Nanobody mutants against a Zooshikellaceae acyltransferase

The target is a PEP-CTERM/exosortase system-associated acyltransferase from Zooshikellaceae.

Target sequence: MMSADELGKHFRQYFRPVLAATHSLVVEAHRIRYDVYCKEMKFEDDPGNFMEIDEFDYYAQHGLISHKGSQSFCGCVRLVVPPLSNRFAKLPIEKHCSNAIDKNAIDISKMERGTFGEISRLAVRSQFRRRNTDAKTPSGAPPTKSSFQENERRHFPQLAVALYLTGAAIAMLNNIRHVFAMMEPRLAKHMNYQGIMFQQIGPAVDYHGIRAPYYINDKALFEGLPPVLHTLYTVIYEELREQFSPELSVHNLSHQEEITHNHLYGSK

Starting nanobody: QLQLVESGGGLVQAGGSMRLSCAASGSITYYAFGWHRQAPGKQRELVAAIGTLRTKYDDSVKGRFTISRDNTKNTVYLQMNSLKVEDTAVYYCARIGLPSGEADYWGQGTQVTVSS

Structure prediction before any mutation:
């Protein structure tokens, strides 16, 4: 079992979190979403252009995790932040799942705009969900029922955690301290066992499979993270901070609008 | 408006057990709750909390107290075992509000007295 320092070093050795600050990186996030949401899961219709896009991408930032050895992207995550300039802009959860949130539990309309966002479109490419059992033994002979195979299997659940922590770091860099998510209850339960203390705020609904609405803030996140994941978060945050600048903030709408608009060129 | 009514308190000998109930006037399914206590001369303190997915305990009661919930009965419970004289307090049920994380509805409290 890895110590706190060992997990962070292991992540840095094989993976890199990436802020999608260029057109090609944004396209990569949309291609991962296409492969998962349109082709594999069939949550969305196939648009025929190999990209999954929706209206909330106009006010979103995207994170990616790349696999250094293959130089391919393992997965993506999206942070949606309603712009200050449009008081009527809504989160995906508000538009598509409005009856999923109990307003007595939390009322988004009373929260200060610019302080909250939604993490959505967290997706792991299928090849990174299935690759952990193959050909990683230095001898070339796969060990049957070995501790290596068990470690590799545990790393796949941690990749989803690392993607969430990537989204959380992007939120913190943008001073977004309140986060909503529509998640499969199985994923939320797994993340809670890891120390990410989501509060369920409404019933499960049929939205991209069976999903329920969840809420977490920065205080609950950092109070709940065990040392090993707090170290992993720190590694992710520091790498993303080096990529971040004030021009790239979600609060700077001209940059987000340019990237998203160019990405949606064929529709506008 | 949500109402919380505690019951099950009373007098118990040290080493004994007691179960507190907190009946809510509405659904509890998507809310977090806490049991708090206030001993004479002390400030009210959180004893145990239960969210939709997890429980949390103060160190002084861990292993002895168990918080639970029955969403179909709109009731939150505190099972107290191996009671000590220092567990003597008024016990309050509270709903934990969001986004503040602070209690937004309180019960009237139930007295627990542990005799030696």
């Amino acid at each position: 079992m890895m110590s706190a320092d060992e997990l962070g070093k292991h992540f840095r050795q094989y993976f890199r979190p990436v802020l999608a600050a260029t057109h090609s990186l944004v396209v990569e996030a949309h291609r991962i979403r296409y492969d998962v949401y349109c082709k594999e899961m069939k949550f969305e219709d196939d648009p025929g252009n190999f990209m999954e896009i929706d209206e909330f991408d106009y006010y979103a930032q995207h994170g990616l995790i790349s696999h250094k050895g293959s130089q391919s992207f393992c997965g993506c995550v999206r942070l949606v932040v309603p712009p200050l300039s449009n008081r009527f802009a809504k989160l995906p959860i508000e538009k598509h799942c409005s009856n999923a949130i109990d307003k007595n539990a939390i009322d988004i309309s009373k929260m200060e705009r610019g302080t909250f966002g939604e993490i959505s479109r967290l997706a792991v490419r299928s090849q990174f969900r299935r690759r952990n059992t193959d050909a990683k033994t230095p001898s070339g002979a796969p060990p049957t029922k070995s501790s290596f195979q068990e470690n590799e299997r545990r790393h796949f659940p941690q990749l989803a955690v690392a993607l969430y922590l990537t989204g959380a770091a992007i939120a913190m860099l943008n001073n977004i301290r309140h986060v909503f998510a529509m998640m499969e209850p199985r994923l939320a339960k797994h993340m809670n066992y890891q120390g990410i203390m989501f509060q369920q705020i409404g019933p499960a609904v049929d939205y991209h499979g069976i999903r329920a609405p969840y809420y977490i803030n920065d205080k609950a996140l950092f109070e709940g993270l065990p040392p090993v994941l707090h170290t992993l978060y720190t590694v992710i945050y520091e790498e993303l901070r080096e990529q971040f600048s004030p021009e790239l903030s979600v609060h700077n709408l001209s940059h987000q609008e340019e990237i998203t608009h160019n990405h949606l060129y064929g529709s506008k | 408006q949500l109402q919380l009514v505690e019951s099950g308190g009373g007098l118990v000998q040290a080493g004994g057990s007691m179960r507190l109930s907190c009946a809510a006037s509405g659904s509890i399914t998507y809310y977090a709750f806490g049991w708090h206590r206030q001993a004479p001369g002390k400030q009210r303190e959180l004893v145990a909390a239960i969210g939709t997915l997890r429980t949390k305990y103060d160190d002084s009661v861990k292993g002895r107290f168990t918080i639970s919930r029955d969403n179909t009965k709109n009731t939150v419970y505190l099972q107290m075992n191996s009671l000590k004289v220092e567990d003597t307090a008024v016990y309050y049920c509270a709903r934990i509000g969001l986004p503040s994380g602070e209690a937004d509805y309180w019960g009237q409290g139930t007295q627990v007295t542990v005799s030696s």

All structures and changes in binding described here are computed predictions, and none has been checked by experiment.

The starting nanobody is the first template, and the first mutant is L98F in CDR3, where the leucine rests against the target's Ile106, Gln199 and Tyr215. The mutant ranks far worse. It cannot be placed reliably on the target, so its contacts are unknown. A rigid aromatic ring may be too bulky for the space that leucine fills.

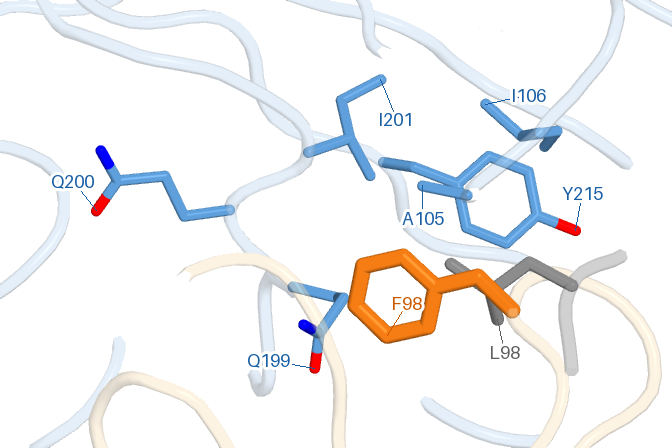
L98F overlaid on the template's pose, with the old side chain in gray, the new one in orange and target residues, including Ile106, Gln199 and Tyr215, in blue. Only one of the repeated predictions is pictured each time, with dashes for its possible hydrogen bonds; the text counts only contacts that most of the models share.

Y30N changes a CDR1 tyrosine that lies along the target loop formed by Gln200, Ile201, Gly202 and Pro203. The predicted effect is strongly negative. No dependable model of the complex emerges, but asparagine is probably too small and polar to replace the broad face that the ring offers this loop.

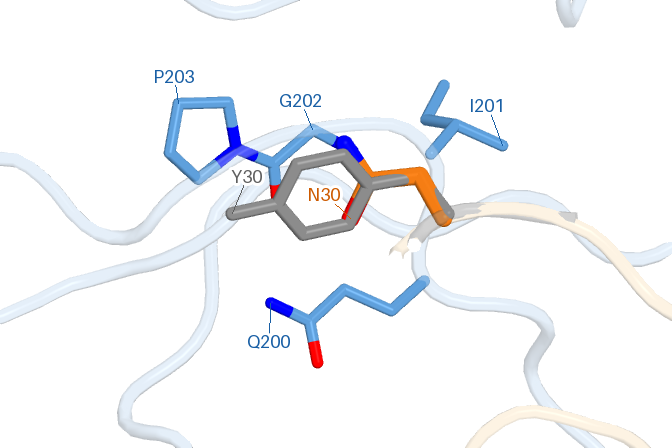
Y30N overlaid on the template's pose, beside target residues Gln200 to Pro203.

L98R puts a charged side chain in place of the CDR3 leucine that meets the target's Ile106, Gln199 and Tyr215. This is a much poorer predicted binder, and its position on the target is uncertain. Arginine is longer than leucine, and its charge would likely be costly to bury against isoleucine and a tyrosine ring.

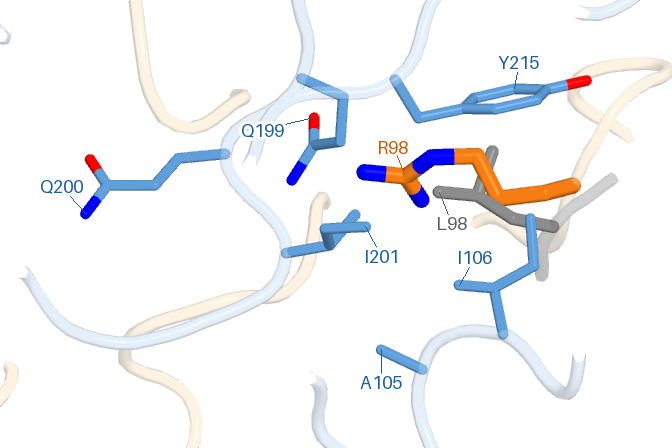
L98R superimposed on the template's pose, near the target's Ile106, Gln199 and Tyr215.

In R95L, the residue replaced is a CDR3 arginine that hydrogen-bonds to the backbone of Asn104, in a target loop. The mutation is expected to hurt badly, and it leaves no trustworthy binding geometry to inspect. A leucine side chain cannot donate a hydrogen bond, so CDR3 plausibly loses an anchor.

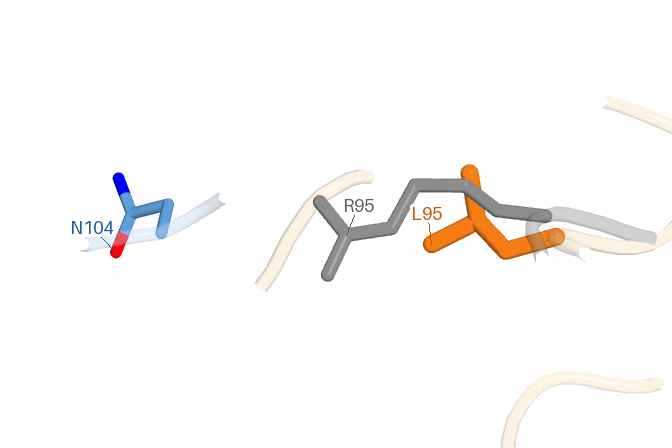
R95L superimposed on the template's pose, with the target's Asn104.

T52A alters CDR2, where Thr52 sits against the target's Gln199 and Gln200 and hydrogen-bonds to the Gln200 backbone. It ranks far worse than the template. The bound arrangement is unresolved, though the loss of the hydroxyl suggests a cause, since alanine offers no side-chain hydrogen bond and less surface for packing.

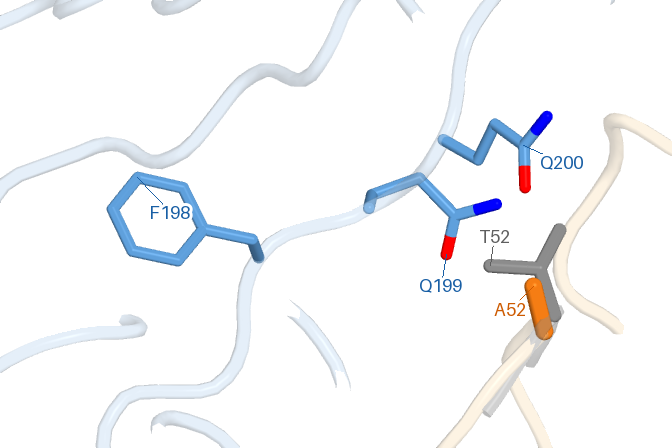
T52A with the target's Phe198, Gln199 and Gln200.

Y31Q, also made on the starting nanobody, replaces a CDR1 tyrosine that hydrogen-bonds to the target's Asp102 and touches Asn104 and Ala105. The predicted effect is strongly positive, and this mutant becomes the template. Gln31 keeps only the contact with Asn104, while the nanobody's neighboring Tyr30 now reaches Asp102. The slimmer, more flexible glutamine may let CDR1 settle better against this loop. A residue can evidently make a hydrogen bond in a model and still be a poor choice for its position.

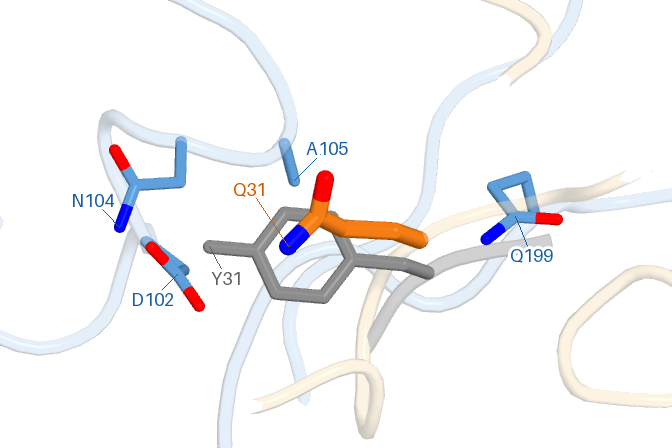
Y31Q with the target's Asp102, Asn104, Ala105 and Gln199.

On the Y31Q template, L98P substitutes proline for the leucine contacting the target's Ile106, Gln199 and Tyr215. The result is a far poorer predicted binder, with no convincing placement on the target. Proline lacks leucine's reach and restricts the backbone, and either property could spoil the fit of CDR3.

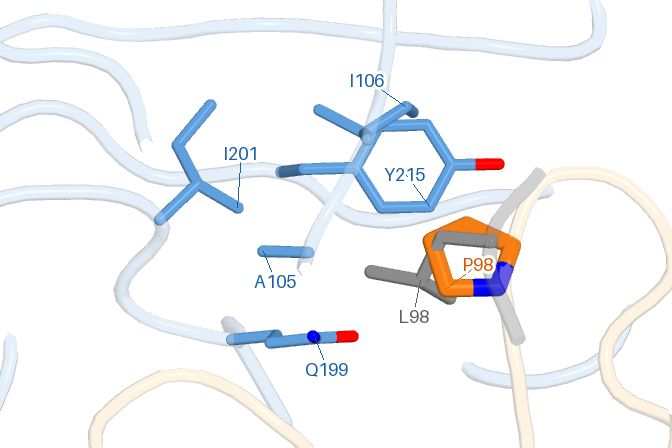
L98P among target residues including Ile106, Gln199 and Tyr215.

K56R exchanges one basic residue for another in CDR2, where Lys56 forms a salt bridge with Glu223 on a target helix. The ranking is essentially unchanged, and the template keeps its lysine. Arg56 makes the same salt bridge, which suggests that either positive group serves here.

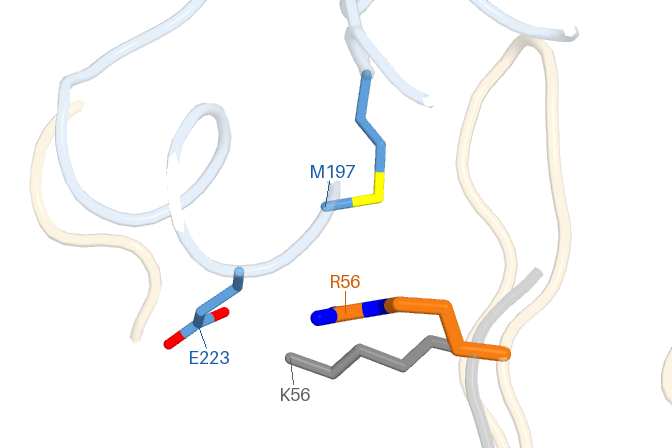
K56R with the target's Met197 and Glu223.

L98V shortens the hydrophobic CDR3 side chain that lies against the target's Ile106, Gln199 and Tyr215. The mutant ranks much worse. Val98 still touches Ile106 and Tyr215 but no longer reaches Gln199, and a new contact between the nanobody's Pro99 and the target's Tyr215 does not compensate. Taken with phenylalanine, arginine and proline, this suggests that the site needs leucine's length and shape as well as its nonpolar character.

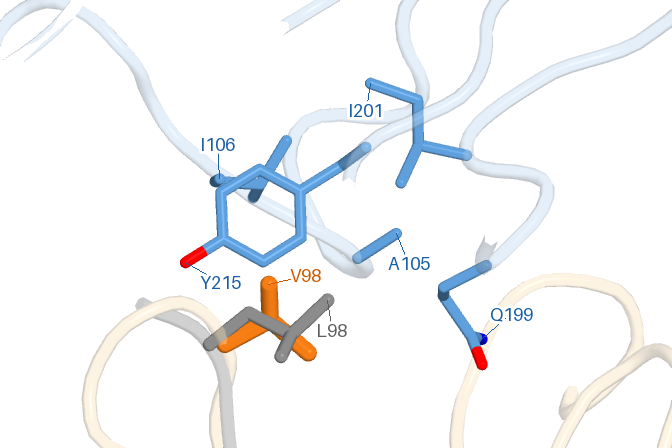
L98V with the target's Ala105, Ile106, Gln199, Ile201 and Tyr215.

R95S places a small polar residue where the CDR3 arginine bonds to the backbone of the target's Asn104. This is expected to hurt a great deal. Ser95 makes no lasting contact with the target, and in CDR2 the backbone of Thr52 loses its hydrogen bond to the target's Gln199. Serine can donate a hydrogen bond but is presumably too short to do so here. Since leucine also fares badly, the position seems to need both reach and a donor group.

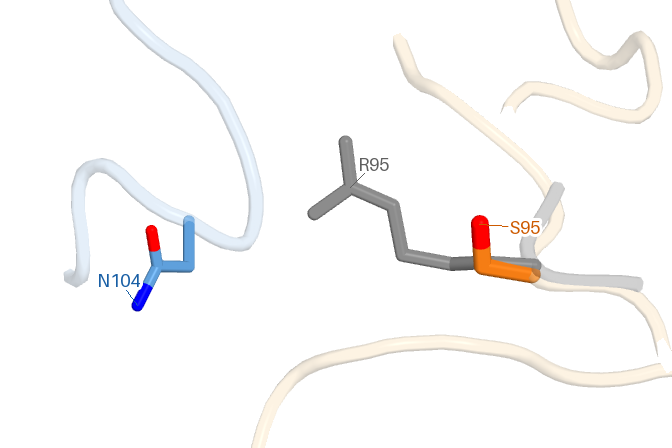
R95S beside the target's Asn104.

T52Q lengthens a CDR2 residue that, in the current template, packs against the target's Gln199 and Gln200, bonds to the Gln200 backbone, and uses its own backbone to bond to Gln199. The predicted effect is about neutral, so threonine stays. Gln52 gives up the Gln199 contacts but retains both the packing and the hydrogen bond at Gln200. Set beside the alanine result, this points to the interaction with Gln200 as the part that matters.

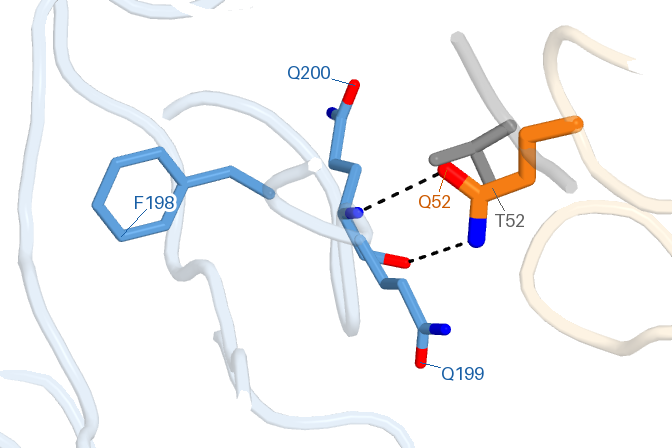
T52Q alongside target residues Phe198 to Gln200.

P99I replaces the CDR3 proline that leans on the target's Ile106 and Met111. The mutant ranks about level with the template and is not carried forward. Ile99 keeps both contacts, the backbones of Ile99 and Leu98 bond to the target's Asn217, and Leu98 also touches the target's Ala105. In CDR2, Thr52 trades its packing against the target's Gln199 for a hydrogen bond. The contacts do not explain why these additions bring no net gain.

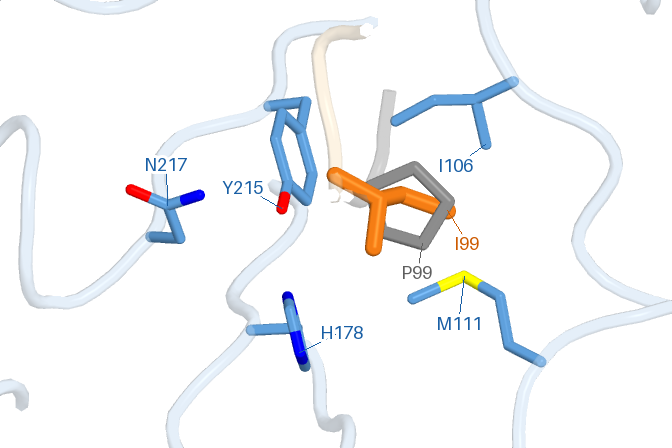
P99I with target residues including Ile106, Met111 and Asn217.

R54S trims a CDR2 arginine that, in this template, lies against the target's Met197. It is a better predicted binder, and Y31Q/R54S becomes the template. Ser54 only grazes the target's Asn192 and Met197, so new contacts are unlikely to account for the gain. One possibility is that holding a long, charged side chain at the interface without a salt bridge costs more than its packing returns.

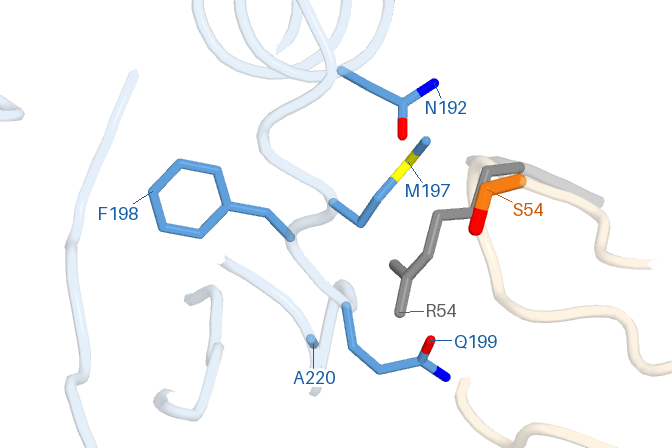
R54S with target residues including Asn192, Met197 and Phe198.

K56R is now made on the Y31Q/R54S template, in which Lys56 still pairs with the target's Glu223. It is expected neither to help nor to hurt, and lysine is retained. Arginine again preserves the salt bridge, so removing the nearby charge at nanobody position 54 appears to create no preference between the two.

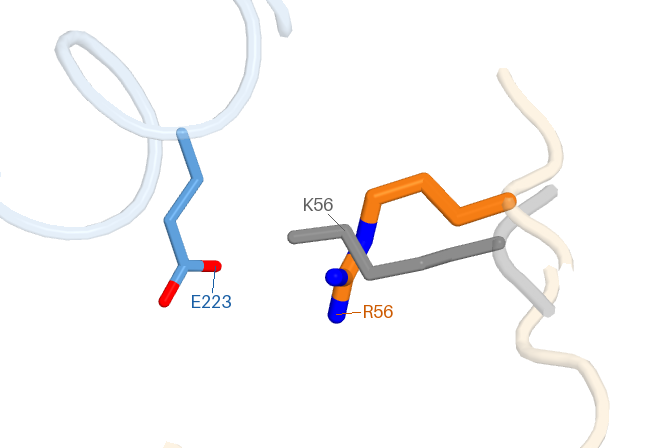
K56R with the target's Glu223.

S100D introduces a negative charge in CDR3, at a serine that has no persistent contact with the target. The mutant ranks worse, and the template is unchanged. Asp100 finds no steady partner either, although the backbone of the adjacent Pro99 gains hydrogen bonds to the target's Tyr215 and Asn217. These contacts leave the decline unexplained, but the charge may be unfavorable near the interface or may shift the loop's preferred shape.

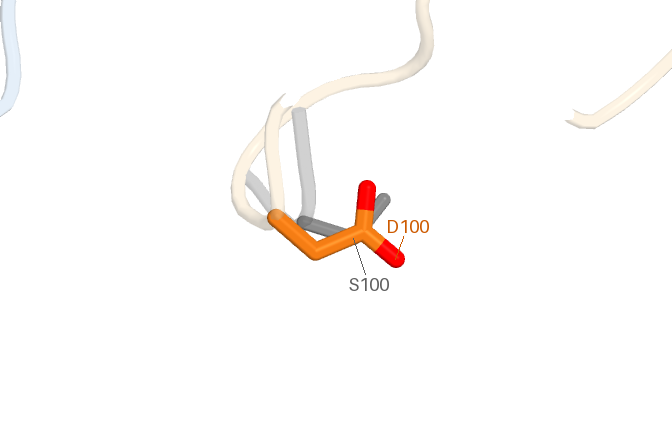
S100D, with no target residue near enough to be drawn.

The best design of the series is Y31Q/R54S, which ranks far better than the starting nanobody and has a confidently predicted interface.

Its sequence: QLQLVESGGGLVQAGGSMRLSCAASGSITYQAFGWHRQAPGKQRELVAAIGTLSTKYDDSVKGRFTISRDNTKNTVYLQMNSLKVEDTAVYYCARIGLPSGEADYWGQGTQVTVSS

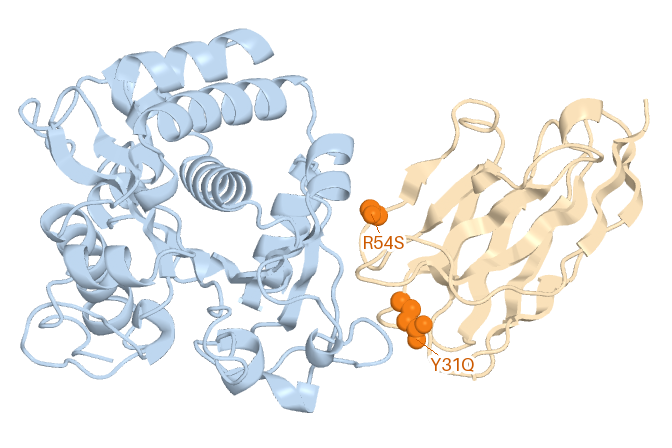
The whole final complex, with the target in pale blue, the nanobody in pale orange and the side chains changed by Y31Q/R54S as orange spheres.

The predictions favor a binder that engages the target loop from Gln199 to Pro203 together with the loop around Asn104 and Ile106. In CDR3, position 98 wants leucine, which spans the target's Ile106, Gln199 and Tyr215, and position 95 wants a long hydrogen-bond donor, arginine, for the Asn104 backbone. Position 99 accepts either proline or isoleucine against the target's nonpolar Ile106 and Met111. In CDR1, the preference is for a broad tyrosine ring at position 30, and for glutamine over tyrosine at 31.

In CDR2, the models favor a side chain at position 52 that can bond to the target's Gln200 backbone, either threonine or glutamine, and a small serine over arginine at 54. Lysine and arginine serve equally at 56 opposite the target's Glu223, though no uncharged residue is tested there. The nanobody's Leu53 nestles against the target's Ala188, Asn192, Phe198 and Tyr214, but no mutant probes its importance.

The changes to avoid, on these predictions, are an aromatic, charged or shorter residue at nanobody position 98, leucine or serine at 95, asparagine at 30 and alanine at 52. Aspartate at 100 is also disfavored, although less severely.